The starting design is a nanobody modelled against transcription elongation factor 1 homolog, with all three CDR loops meeting a surface made of target helix and loop.

Target sequence: MQYCTDLTTNKALLSDPMARRKSKRKPPPKKKMTGNLDTQFTCPFCNHEKSCDVKMERTRNTGIISCSVCLEEFQTPITYLSEPVDVYSDWIDACEAANQ

Starting nanobody: QVQLQESGGGLVQAGGSLRLSCAASRSDFLILGMNWYRQPPGMQRELVATISLVGTTYYADSVKGRFTISRDRARNTVYLQMNSLKPEDTGVYYCNAGTFDRETREDNDYWGQGTQVTVSS

Backbone model:
């Protein structure tokens, strides 16, 4: 069963991805994050760039990632060494496993 | 690093069909979403269709109901089935793929060289 698609009644937002996609846009150089990580991840469900936010709830050992466009979300256990990109990578792994 | 190769373009009469293919070389990166863009003569490149990692699709209004994007994950290939073609569909069609590299923790964006589609009236 697709783990990342168990919310079958979740309606994708009808955002216009063409308005947000620019083929010639260059990302800035990597910049330091100050503890609140930004929306730099592409959503595996709607493919919208820079739409996914990660919350690191360290007191509950839980990372939560969600897309601001289609509202899909995922959570996974974290450790004190975990970074937001690890939560994203776990989400991508779960999506890949479901795609078999 | 990833090379995208489009094929299937050509000359077709209005009302006809074409199927474009885009094969990605090198499978050592995860390919997230794959997209088709087109550039009509003298105009800006525009998004035509998208398929996400989990298979969700999106289409530009001008092609809904006529075009279908699909993906063969085993071959790292995306297809664009184009039916009921119109002269305004004429242009160079580009394949685009986003990738995620777990080691460098970076997103990358790759483009094919394009394939010409010409729809005669």
């Amino acid at each position: 069963m697709q783990y990342c698609t168990d919310l079958t009644t979740n309606k994708a937002l009808l955002s216009d991805p063409m308005a947000r996609r620019k083929s010639k846009r260059k990302p800035p150089p990597k910049k330091k994050m100050t503890g609140n990580l930004d929306t730099q991840f592409t959503c595996p469900f709607c493919n919208h760039e820079k739409s996914c936010d990660v919350k690191m709830e360290r007191t509950r050992n839980t990372g939560i990632i969600s897309c601001s466009v289609c509202l899909e979300e995922f959570q996974t256990p974290i450790t004190y060494l975990s970074e937001p990109v690890d939560v994203y990578s776990d989400w991508i792994d779960a999506c890949e496993a479901a795609n078999q | 690093q990833v090379q995208l190769q489009e094929s299937g373009g050509g000359l077709v009469q209005a009302g006809g069909s074409l199927r474009l293919s885009c094969a990605a070389s090198r499978s050592d990166f995860l390919i997230l979403g794959m997209n088709w863009y087109r550039q009509p003569p003298g105009m800006q490149r525009e998004l035509v269709a998208t398929i996400s990692l989990v298979g969700t699709t999106y289409y530009a209004d001008s092609v809904k109901g006529r075009f279908t994007i699909s993906r063969d994950r085993a071959r790292n290939t995306v297809y664009l089935q184009m039916n009921s073609l119109k002269p305004e569909d004429t242009g160079v069609y580009y394949c685009n793929a986003g990738t995620f590299d777990r080691e460098t923790r970076e997103d990358n964006d790759y483009w094919g060289q394009g394939t010409q589609v010409t729809v005669s009236s």

Numbering is sequential along each chain and follows no antibody scheme. In CDR2, S52, L53, V54 and T56 hydrogen-bond to the backbone of the target loop at P44 and F45. Binder L30, L32 and L53 gather around target I92, while F100 rests on target V85 and Y88. In CDR3, R102 pairs with target D93 and E96, and R105 with target D86. All structures and effects described here are computed from predicted interfaces, not measured.

The first step, L32F in CDR1, makes predicted binding much weaker. The leucine touches target I92, whereas the phenylalanine also reaches T42, C43, P44 and Y88. The nanobody shifts, and its L53 backbone loses a hydrogen bond to target N99, suggesting that the ring makes room for itself at the expense of CDR2.

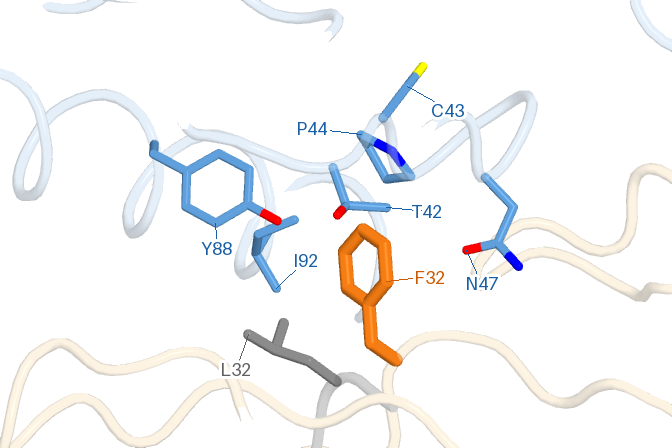
L32F, with the old side chain gray, the new one orange, and target residues including P44, Y88 and I92 blue. Dashes in these pictures mark polar contacts in a single prediction; the description keeps to bonds found in a majority of the models.

With L53T in CDR2, computed binding drops sharply. The leucine lies against target P44, I92 and C95, but the threonine variant cannot be placed reliably. A short, polar side chain probably covers this nonpolar patch poorly.

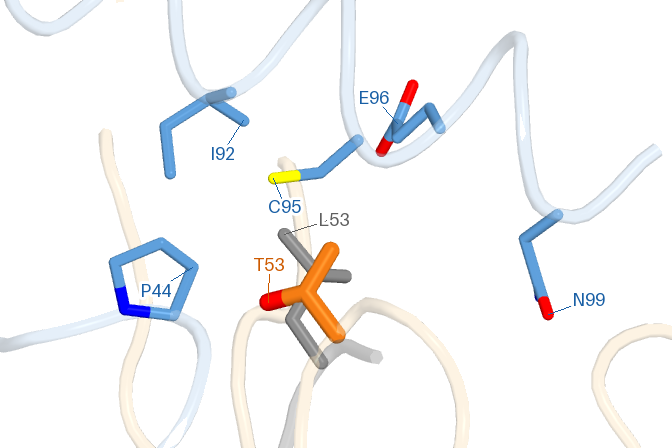
L53T beside target P44, I92 and C95.

F100L in CDR3 is predicted to be deleterious. Leucine keeps the contact with target Y88 but gives up V85, and as the binder moves, its L53 leaves target C95. The broader ring seems better able to span this stretch of helix.

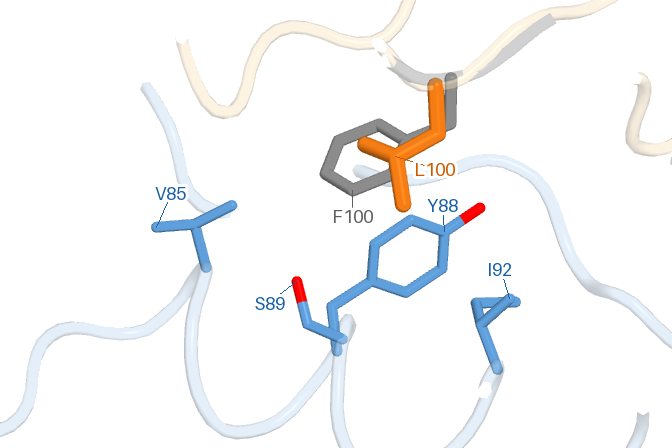
F100L with target V85, Y88, S89 and I92.

L53F raises predicted affinity and gives the best design so far. Phenylalanine retains the backbone hydrogen bonds to target P44 and N99 and the packing on P44, I92 and C95. It also reaches target E96, which binder L30 releases. The larger hydrophobic surface likely fills this site more completely.

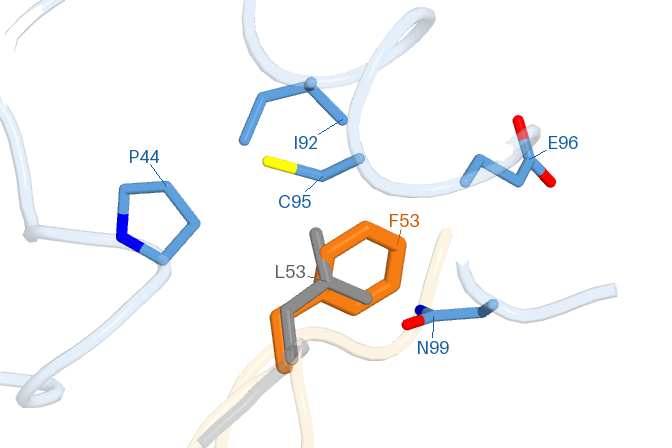
L53F among target P44, I92, C95 and E96.

S52D, next door, is predicted to diminish binding greatly. The serine hydrogen-bonds to the backbone of target P44 and F45, and with aspartate no dependable binding arrangement emerges. A carboxylate is bigger than a hydroxyl, costly to bury and unable to donate a hydrogen bond, any of which could be responsible.

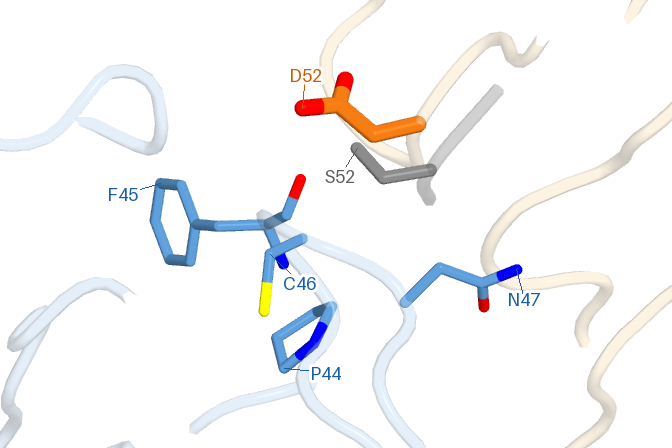
S52D at the target loop from P44 to N47.

For T50I/F53L in CDR2, predicted affinity is much lower. Isoleucine touches target N47 just as threonine does. The restored leucine holds target P44 and I92 but lacks the ring's contacts with C95 and E96, while binder L30 settles against target I92 and E96. Losing the ring probably contributes, though the share of each mutation is unknown.

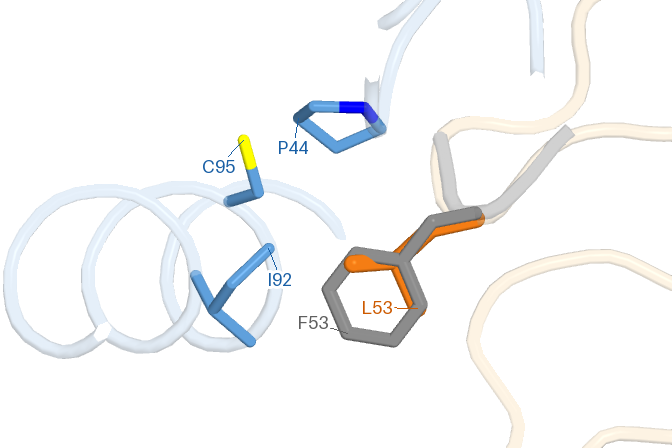
F53L near target P44, I92 and C95, with the old binder overlaid on the new pose.

The step L32N/Y58F sends computed binding far down. In CDR1, asparagine gives up leucine's hold on target I92 and only grazes Y88. In CDR2, phenylalanine meets target L14, where tyrosine has no consistent partner. The binder also moves, separating its F100 from target S89 and its R102 from target E96. A polar residue at a hydrophobic contact is a plausible cause, but neither mutation is tested alone.

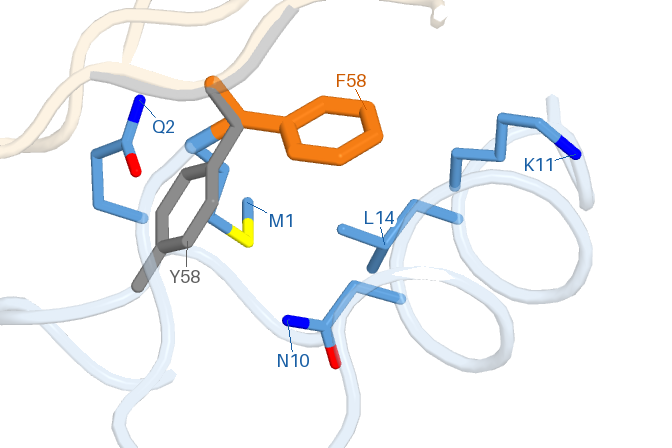
Y58F near target N10, K11 and L14, with the old binder overlaid on the new pose.

F53G is predicted to be strongly deleterious. It removes the side chain that covers target P44, I92, C95 and E96, and leaves the placement of the nanobody uncertain. Glycine can still make backbone hydrogen bonds, so lost packing or a floppier loop is the likelier explanation.

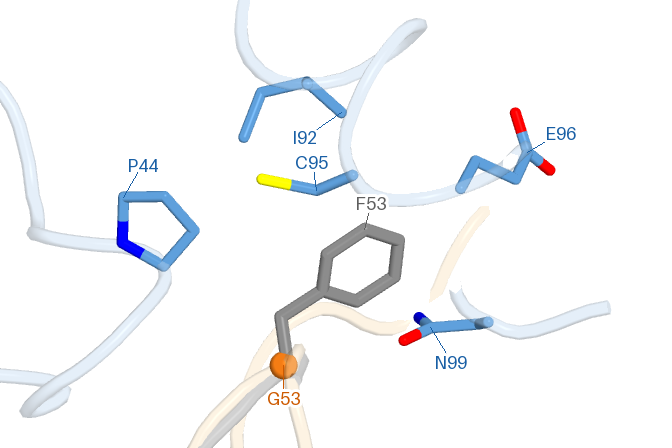
F53G by target P44, I92 and C95, with the variant overlaid on the earlier pose.

With F53Y, predicted binding is weaker. Tyrosine makes the same contacts as phenylalanine, but the binder shifts and its L32 comes away from target I92. Accommodating the extra hydroxyl may disturb the neighboring packing.

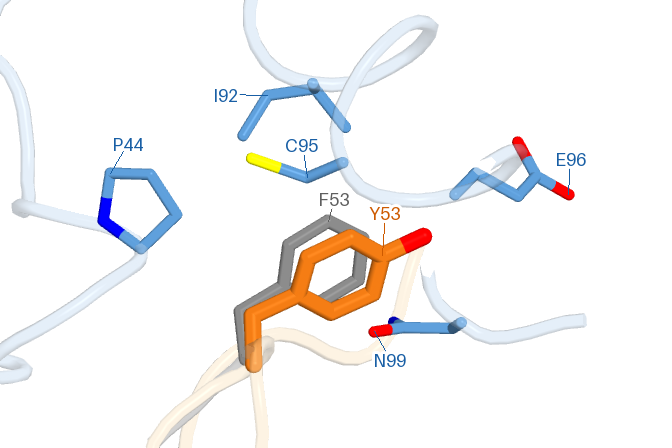
F53Y by target I92, C95 and E96, with the old binder overlaid on the new pose.

N35S/T50M is predicted to boost binding, and both mutations join F53 in the best design so far. Both positions face target N47. In CDR1, serine loses asparagine's hydrogen bond and merely brushes that residue, while in CDR2 methionine takes over threonine's packing. In the adjusted pose, binder D107 gains a hydrogen bond to the target T42 backbone, and binder S52 leaves target C46. Shortening one side chain and lengthening the other may seat the nanobody better, although neither can be credited separately.

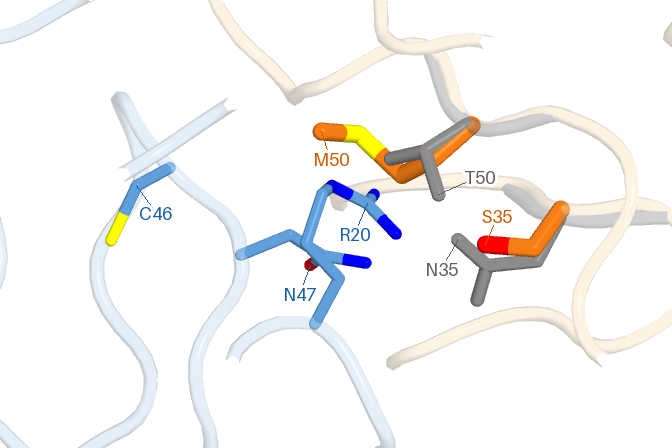
N35S/T50M around target R20, C46 and N47, with the old binder overlaid on the new pose.

R105M in CDR3 is predicted to be neutral and is not kept. Methionine stays on target V85 and trades the salt bridge with D86 for contact with S89. Either the new packing compensates or the charge pair contributes little.

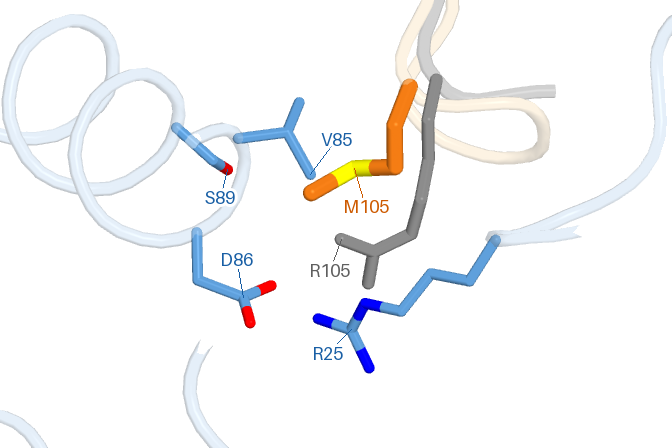
R105M near target V85, D86 and S89, with the old binder overlaid on the new pose.

With D107E in CDR3, computed binding goes up, and the mutation is carried forward. Like aspartate, glutamate hydrogen-bonds to the backbone and side chain of target T42, but it also lies against T42 and Y88. Its extra methylene appears to add packing without sacrificing the polar contacts.

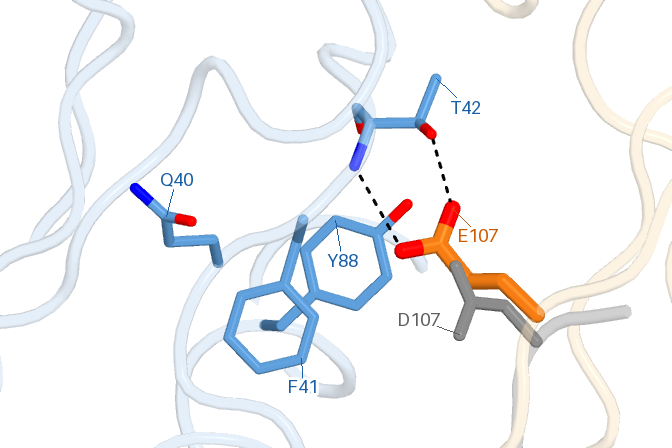
D107E with target Q40, F41, T42 and Y88.

Y58H leaves predicted affinity about the same, so tyrosine stays. By now the tyrosine leans on target M18, whereas histidine touches target L13 and hydrogen-bonds to S15. The two arrangements seem to be of similar value.

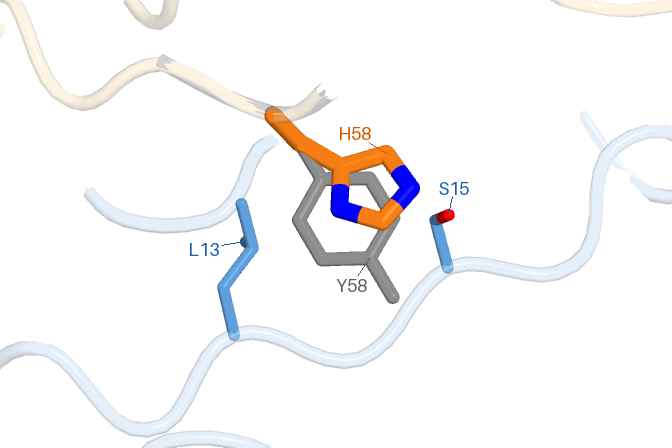
Y58H beside target L13 and S15, with the old binder overlaid on the new pose.

F53Y/R105Y lowers predicted affinity. Y53 preserves phenylalanine's contacts, and Y105 remains on target V85 while replacing the D86 salt bridge with a hydrogen bond. Elsewhere, binder L32 loses target I92 and binder E107 loses target Y88. F53Y alone also dislodges L32, making it the likelier cause, though R105Y may contribute.

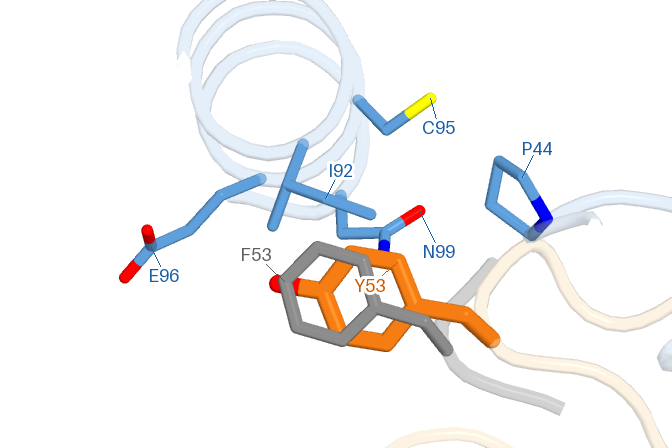
F53Y among target P44, I92, C95 and E96.

After L30V in CDR1, computed binding is essentially unchanged, and leucine is retained. It only skims target I92 and E96, whereas valine sits against I92. Binder L32 loses its own contact with that residue, so the gain and loss may cancel.

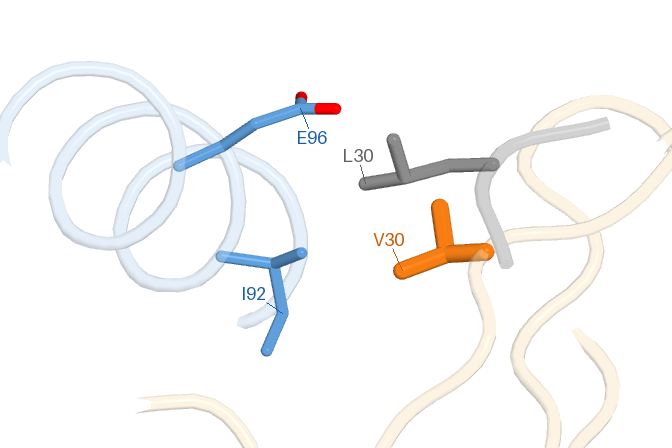
L30V next to target I92 and E96.

E106Y in CDR3 is predicted to be neutral and is left out. The pose moves, but neither side chain engages the target consistently, which fits a position outside the working interface.

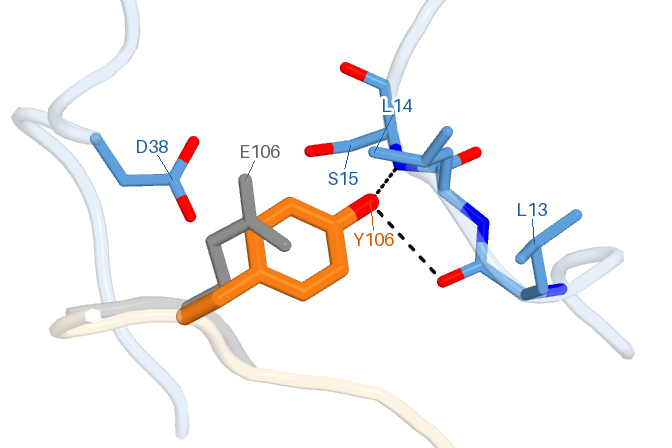
E106Y with target L13, L14, S15 and D38, with the old binder overlaid on the new pose.

The best design overall is N35S/T50M/L53F/D107E. Its predicted binding is much stronger than that of the starting nanobody, and its interface is modelled with confidence.

Final nanobody: QVQLQESGGGLVQAGGSLRLSCAASRSDFLILGMSWYRQPPGMQRELVAMISFVGTTYYADSVKGRFTISRDRARNTVYLQMNSLKPEDTGVYYCNAGTFDRETREENDYWGQGTQVTVSS

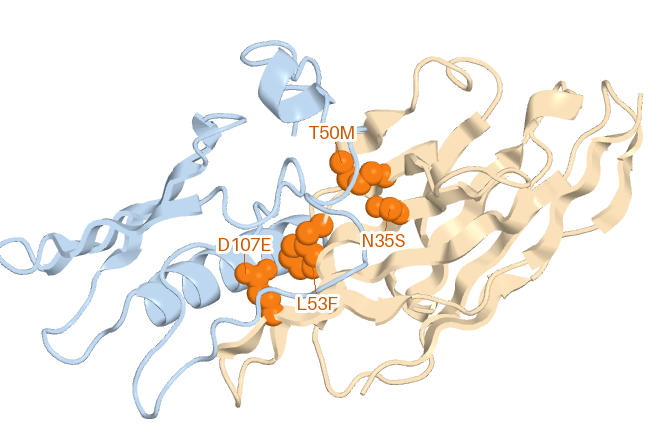
The final complex, with the target pale blue, the binder pale orange and the side chains changed from the start as orange spheres.

The predictions favor a binder whose CDR2 hydrogen-bonds to the target backbone at P44 and F45 while covering the hydrophobic patch formed by P44, I92 and C95. That means a small hydrogen-bond donor, serine, at binder position 52, and phenylalanine at 53, which outperforms both leucine and tyrosine. Along the target helix, they favor leucine at binder position 32, an aromatic ring at 100, and glutamate at 107 to reach both target T42 and Y88. Binder S35 and M50 are favored as a pair opposite target N47. Binder V54, T56 and R102 keep their starting contacts in the final design, but no alternatives are tested.

Binder positions 30, 58, 105 and 106 each tolerate the single mutation tried, with no predicted gain. The predictions argue most strongly against aspartate at 52, threonine or glycine at 53, and a bulky ring at 32, where touching more of the target comes with much weaker computed binding.